# Fitting a minibinder to the aromatic loops of a flavodoxin

Loops that display aromatic rings among polar groups pose a chemical problem: a binder has to shield the rings from water without stranding nearby hydrogen-bond donors and acceptors. The site on this flavodoxin, from a Clostridiales bacterium, was such a surface, and the binder was a helical protein of 66 residues. All structures and outcomes here were computed, and no binding was measured.

Target sequence: MNVGIIIFSRTGNTLSVAEKVRDACLAQGHTAVIERISAENEDPNSKLPVRLKNAPDPVRFDAVIFGAPVQGFSLSPIVKAYLTQIPQITGKEVGCFVTQHFPKPWMGGKQAAKQMCSLCQSKGVVVAEIGIINWMNKSRKGQIDDVASMLSRIGG

Starting binder: NKLLEQFGITEEHMREFIRMFYENEDFLEDFIRRMTPDKLEMFLRLLERFDRRMARRMLRKILRRQ

Predicted structure:
């Protein structure tokens, strides 16, 4: 399948997970590329409206994997803005992951994941698989490997 | 409790947060740094209901960062 891995990553944590996901997708025989969301102001403390600078087109791909950081018990506002403005993606295979700093998924990751799934549903898809990576968790490497393996089976 | 529901956590999760705040100053500092201002204000109101001493400690740290 032609897989698009569409992410926002401010500190590189989300990008490093996306790279593992891409490598796992390639090992499964997919074509896979990482596409980055960017905004004019990426300051996590800004109260200004989000204005996207780069917003990859998900329609180009057979399958899409969305990745986002958790910000203050919530999905990144940049990823919220992106998922709000994309066209309907009905019929595409969709997976998701979120990266959070804190060690337990209930410390914001579950809430961010739920928000991401809801936004995808508003665009005509039910998210098949979603992963939560806890950066402070001692098992982080195992979490990344498990999520990458899970998401690489998209479409299967 | 409406605030617990807004964070998607239980009372037991809140008690675990408090334990971690007392045990690990870096965790407390990281928590303050990574919360949005609106969510941090809401969390302080919730924290005050469970542990007023920790709520005041967190508030003092927030004010020193401004």
């Amino acid at each position: 399948m032609n897989v698009g891995i569409i992410i926002f990553s401010r500190t590189g944590n989300t990008l490093s997970v996306a790279e593992k996901v891409r490598d796992a997708c390639l090992a499964q025989g997919h074509t896979a590329v990482i596409e980055r969301i960017s905004a004019e102001n990426e300051d996590p403390n800004s109260k200004l409206p989000v204005r996207l600078k780069n917003a990859p087109d998900p329609v180009r791909f057979d399958a899409v994997i969305f990745g986002a950081p958790v910000q203050g018990f919530s999905l990144s506002p940049i990823v919220k803005a992106y998922l709000t403005q994309i066209p309907q993606i009905t019929g595409k295979e969709v997976g998701c992951f979120v990266t959070q700093h804190f060690p337990k998924p209930w410390m914001g990751g579950k809430q961010a994941a739920k928000q991401m799934c809801s936004l995808c549903q508003s665009k005509g898809v039910v998210v098949a698989e979603i992963g939560i990576i806890n950066w402070m968790n001692k098992s982080r490497k195992g979490q990344i490997d498990d999520v990458a393996s899970m998401l690489s089976r998209i479409g299967g | 409790n409406k605030l617990l529901e807004q964070f998607g956590i239980t009372e037991e999760h809140m008690r675990e947060f408090i334990r971690m705040f007392y045990e690990n100053e870096d965790f407390l500092e990281d928590f303050i740094r990574r919360m949005t201002p609106d969510k941090l204000e809401m969390f302080l109101r919730l924290l005050e209901r469970f542990d007023r001493r920790m709520a005041r400690r967190m508030l003092r740290k927030i004010l020193r960062r401004q």

In the starting model, the binder covered the target's loop residues Gly72, Phe73, His101, Phe102, Trp106 and Met107 and reached Gln111 on a helix. Each trial made swaps in the best binder so far, called the parent sequence, and was judged against it.

## Trial 1

Binder phenylalanine 7, resting on target Phe73, went to leucine, and glutamate 16, against target Trp106, to alanine. The modelled interaction got much weaker, with no reliable placement of the binder. Both swaps probably removed cover from target rings, but their effects could not be separated.

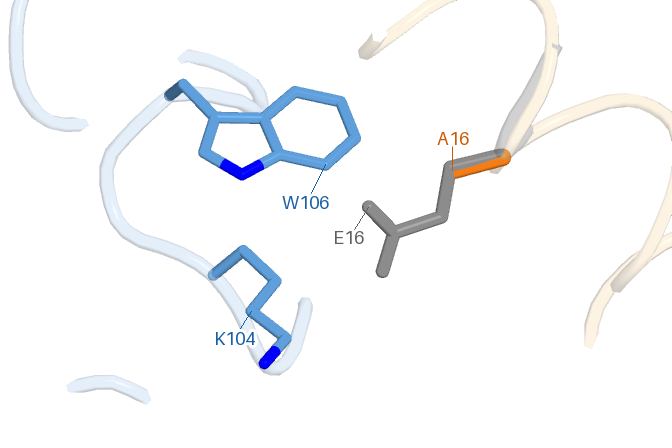
Glutamate 16 to alanine, overlaid on the parent pose near target Lys104 and Trp106, with the old side chain gray, the new one orange and the target blue. Dashes in these pictures mark polar contacts in a single prediction; the text counts only contacts that most of the models share.

## Trial 2

Binder histidine 13, on target Trp106, became glutamine, while glutamate 5 went to lysine and lysine 39 to arginine, neither having had a lasting contact. The combination was computed to be unfavorable. Gln13 still lay on Trp106, Lys5 stayed free, and Arg39 hydrogen-bonded to target Gln111 and the Gly72 backbone. These contacts did not explain the loss.

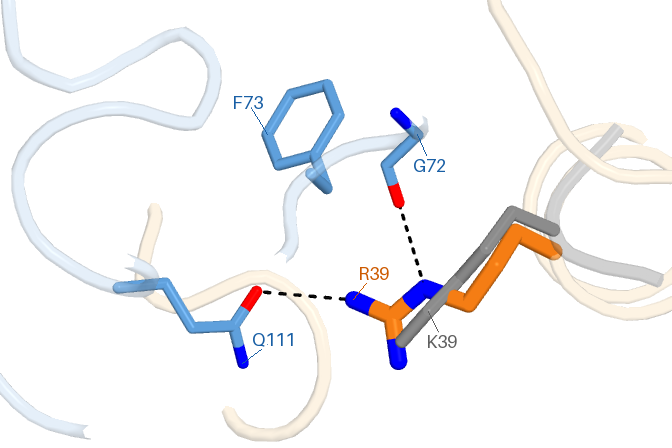
Lysine 39 to arginine, with target Gly72, Phe73 and Gln111.

## Trial 3

In the binder's third helix, aspartate 30, hydrogen-bonded to target His101, went to histidine. Arginine 34, which lay on target His101 and Phe102 and bonded backbone to backbone with Gly72, went to isoleucine, and the noncontacting arginine 49 to glutamine. The modelled interaction weakened. His30 only grazed His101, and Ile34 kept the packing without the backbone bond. Those lost bonds may have outweighed a new salt bridge from binder Glu16 to target Lys104.

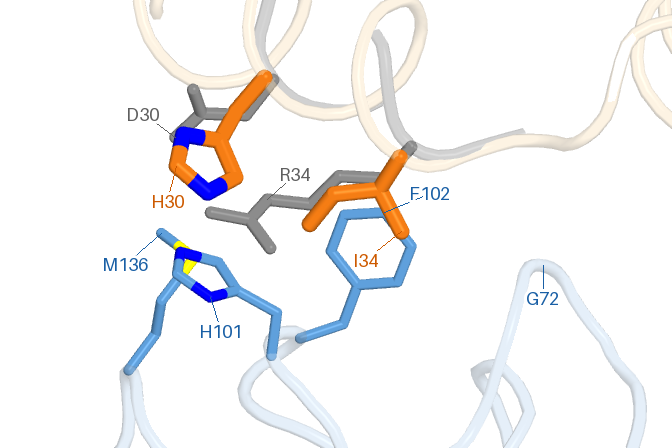
Arginine 34 to isoleucine and aspartate 30 to histidine, with target Gly72, His101 and Phe102.

## Trial 4

Binder histidine 13, on target Trp106, went to glutamine, and threonine 36, a loop residue brushing target Gln71 and Gly72, to proline. The prediction was essentially unchanged, so the parent sequence stayed. Gln13 kept its contact and Pro36 settled against Gly72, suggesting both were tolerated.

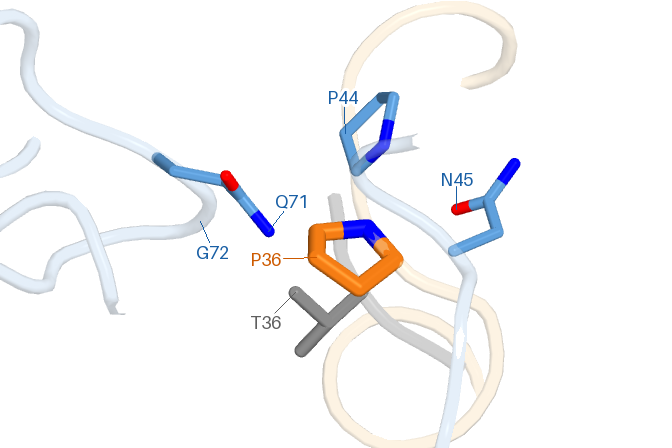
Threonine 36 to proline, with target Pro44, Asn45, Gln71 and Gly72.

## Trial 5

Binder threonine 36, at the edge of target Gln71 and Gly72, again went to proline, now with glutamate 12 to aspartate and aspartate 26 to alanine, both lacking steady contacts. The set was computed to be favorable and became the parent sequence. Pro36 lay on Gly72, binder Pro37 reached target Asn45, and binder Gly8 gained a backbone hydrogen bond to target Gln111. Proline may have stiffened the loop and alanine steadied its helix, but no swap was isolated.

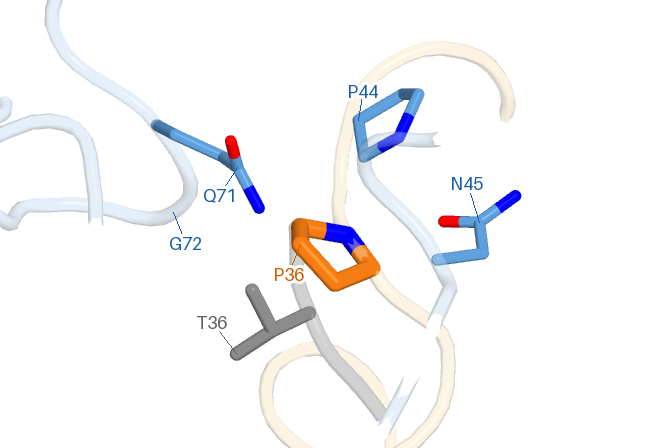
Threonine 36 to proline, beside target Asn45 and Gly72.

## Trial 6

Binder glutamate 16, on target Trp106, went to arginine; phenylalanine 27, on target Phe102 and Met107, to leucine; and aspartate 30, bonded to target His101, to lysine. The result was computed to be strongly unfavorable, leaving no credible binding arrangement. Either charge reversal or the lost ring could have been responsible.

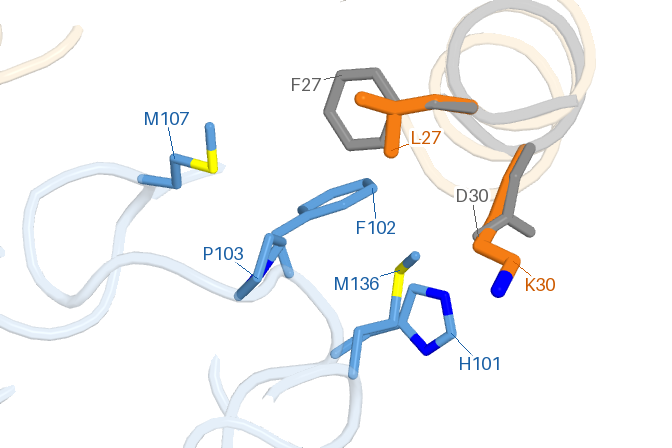
Phenylalanine 27 to leucine and aspartate 30 to lysine, overlaid on the parent pose by target His101, Phe102 and Met107.

## Trial 7

The only swap was binder glutamate 16, lying against target Trp106, to methionine. The modelled interaction became far weaker, and the binder's position was uncertain. Methionine ordinarily suits a tryptophan face, so the polar tip of glutamate probably mattered, perhaps because target Lys104 was nearby.

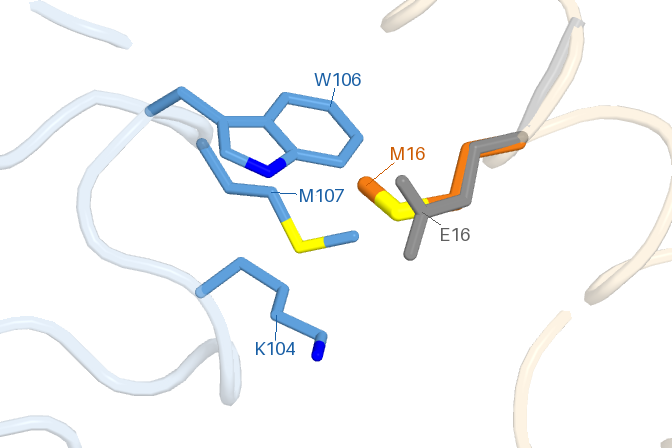
Glutamate 16 to methionine, overlaid on the parent pose near target Lys104, Trp106 and Met107.

## Trial 8

Binder glutamate 16, on target Trp106, and aspartate 30, bonded to target His101, both went to tyrosine. Arginine 34, then bonded to His101 and lying on target Phe102, went to threonine. This was computed to be very unfavorable, and no dependable complex emerged. Losing Glu16 might have sufficed, though the His101 partners changed too.

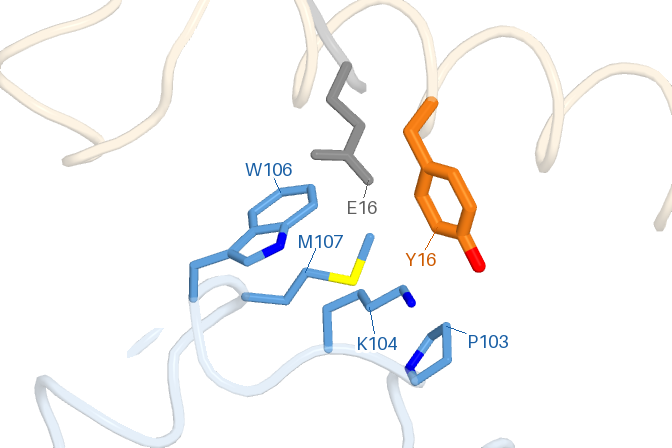
Glutamate 16 to tyrosine, with target Lys104, Trp106 and Met107.

## Trial 9

Binder phenylalanine 7, which covered target Phe73, went to glutamate. The modelled interaction weakened sharply, and the binder could not be placed reliably. A carboxylate is costly to strip of water and probably made a poor partner for that nonpolar ring.

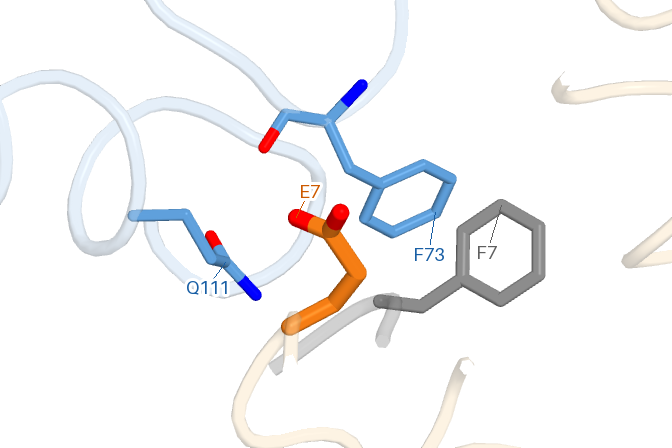
Phenylalanine 7 to glutamate, with target Phe73 and Gln111.

## Trial 10

Binder glutamate 16, on target Trp106, went to glutamine; phenylalanine 31, spanning target Phe73 and Phe102, to methionine; and proline 36, on target Gly72, to histidine. Together they were computed to be unfavorable. Gln16 stayed on Trp106, but Met31 reached only Phe102, His36 shifted to target Lys47, and binder Ile9 left Trp106. Thinner cover on the rings was a plausible cause. The complex still formed in the model, so a charge at position 16 was not indispensable.

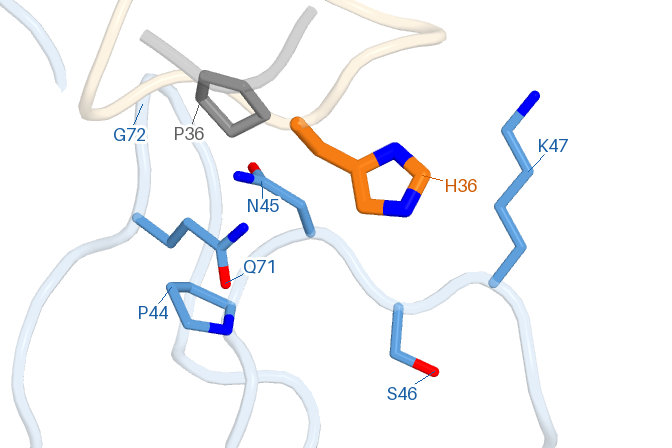
Proline 36 to histidine, with target Lys47, Gln71 and Gly72.

## Trial 11

Binder glycine 8, a loop residue whose backbone hydrogen-bonded to target Gln111, went to valine. The modelled interaction got weaker. Val8 pressed against Gln111 without that bond, and binder Pro37 lost target Asn45. The turn may have needed a backbone shape that is easy for glycine and awkward for branched valine.

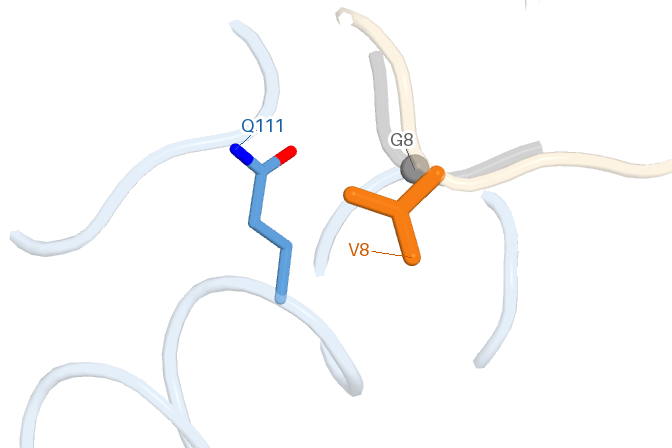
Glycine 8 to valine, with target Gln111.

## Trial 12

Binder phenylalanine 17, nestled among target Phe73, Trp106 and Met107, went to aspartate. The swap was computed to be severely unfavorable, with no trustworthy model of the complex. Placing a charge in this greasy cluster was the likely cost.

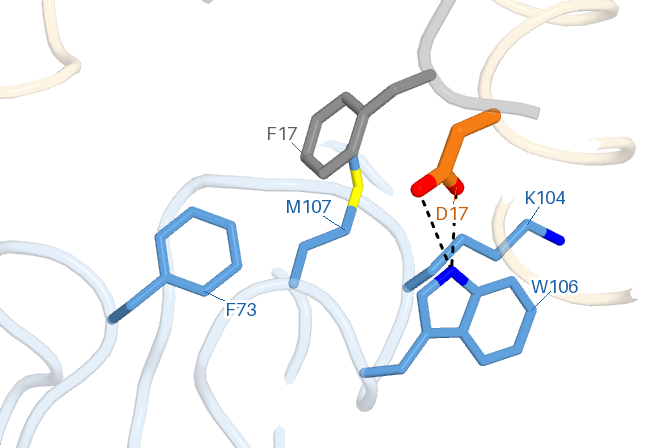
Phenylalanine 17 to aspartate, with target Phe73, Trp106 and Met107.

## Trial 13

Binder phenylalanine 17, among target Phe73, Trp106 and Met107, went to leucine, as did glutamine 6, whose backbone bonded to target Gln111. The modelled interaction got stronger, and both swaps entered the parent sequence. Leu6 kept the backbone bond. Leu17 touched only Trp106, but binder Ile9 now met Phe73 and binder Lys39 bonded to the target's Gly72 backbone. A smaller nonpolar residue may have let its neighbors settle closer, although Leu6 could also have contributed.

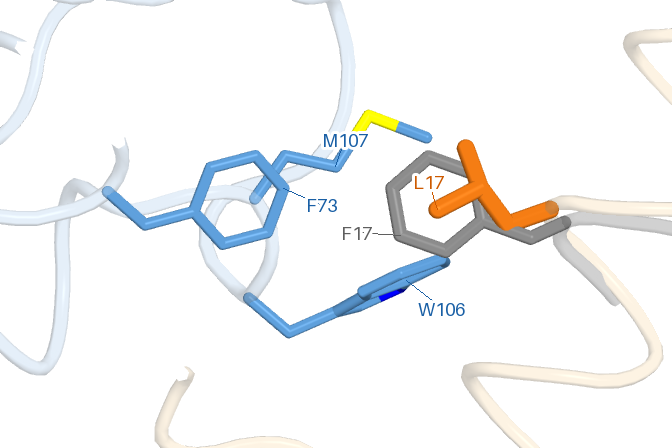
Phenylalanine 17 to leucine, with target Phe73, Trp106 and Met107.

## Trial 14

Binder phenylalanine 7, on target Phe73, went to leucine, this time alone. The swap was computed to be unfavorable. Leu7 still touched Phe73, so nonpolar character apparently preserved the contact, while a broad aromatic face served it better.

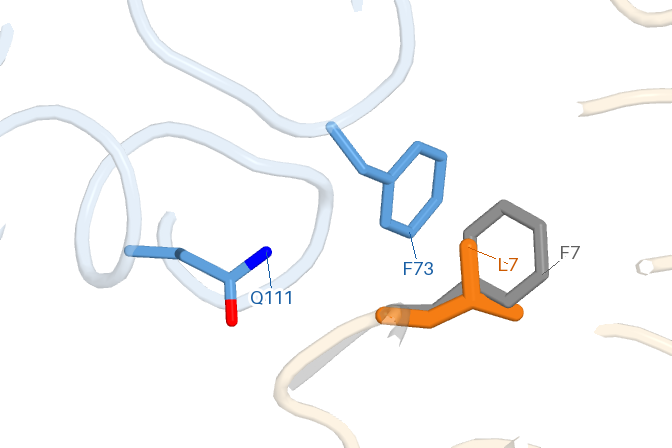
Phenylalanine 7 to leucine, with target Phe73 and Gln111.

## Trial 15

Binder phenylalanine 7, on target Phe73, went to lysine, and glutamate 16, on target Trp106, to aspartate. A much weaker modelled interaction followed, without a well-defined binding position. Charge beside Phe73 may have been enough, so the shorter acid could not be judged separately.

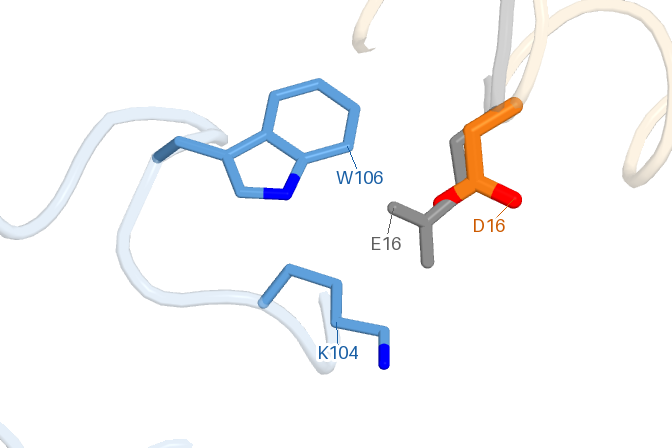
Glutamate 16 to aspartate, with target Lys104 and Trp106.

## Trial 16

Binder proline 37, resting on target Asn45 at the start of the fourth helix, went to lysine. This was computed to be favorable and was carried into the parent sequence. Lys37 kept the packing and added a backbone hydrogen bond to Asn45, while binder Lys39 came to rest on target Gly72. Proline lacks a backbone NH, so restoring that donor may have mattered more than adding charge.

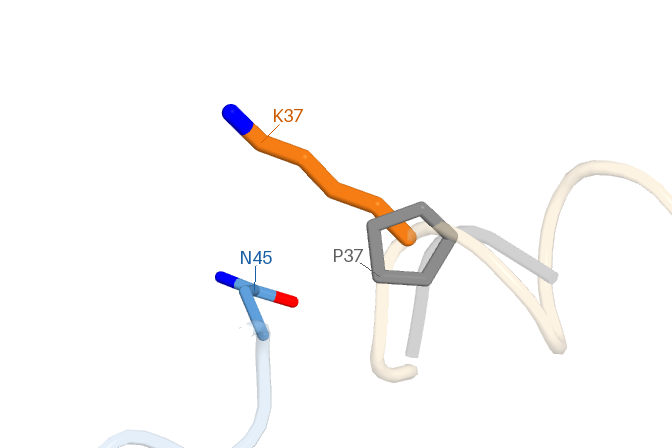
Proline 37 to lysine, with target Asn45.

## Trial 17

Binder histidine 13, on target Trp106, went to glutamine; arginine 34, on target His101 and Phe102, to valine; and the noncontacting methionine 42 to alanine. The modelled interaction held about level, and the swaps were not adopted. Gln13 and Val34 kept the same partners, suggesting that position 34 mainly supplied nonpolar surface here.

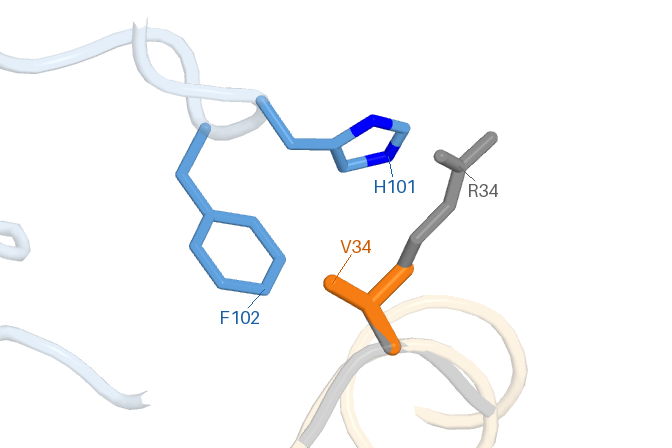
Arginine 34 to valine, with target His101 and Phe102.

## What the target wants from a binder

The best design came from trial 16 and also carried the swaps of trials 5 and 13. Its predicted interaction was far stronger than the starting binder's, with a confidently modelled interface.

Final binder: NKLLELFGITEDHMRELIRMFYENEAFLEDFIRRMPKDKLEMFLRLLERFDRRMARRMLRKILRRQ

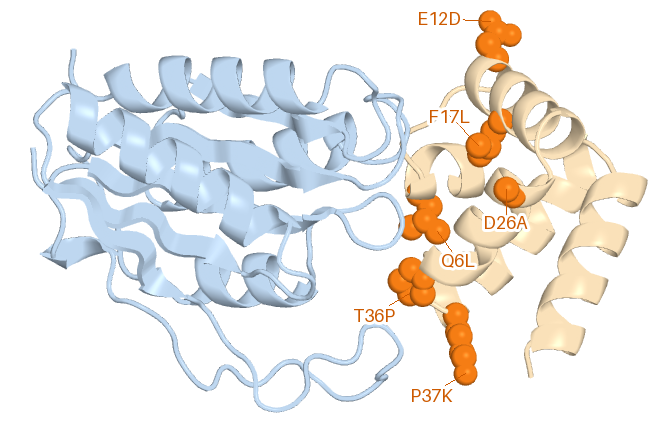
The final complex, with the target pale blue, the binder pale orange and side chains that differ from the start as orange spheres.

The predictions favored nonpolar cover for the target's rings. Binder position 7 did best with phenylalanine against Phe73, and position 17 accepted phenylalanine or leucine beside Trp106. Binder Ile9, Met20, Phe27, Phe31 and Met35 completed the cover of target Phe73, Phe102, Trp106 and Met107, though none was tested alone.

Around that core, the models favored a long polar side chain at binder position 16, preferably glutamate, and retained Asp30 against target His101. They also favored backbone hydrogen bonds, from binder Gly8 to target Gln111 and from binder Lys37, following Pro36, to target Asn45. Positions 13 and 34 appeared more forgiving. The features to avoid, according to these predictions, were charge at 7 or 17, a purely nonpolar side chain at 16, and branched bulk at 8.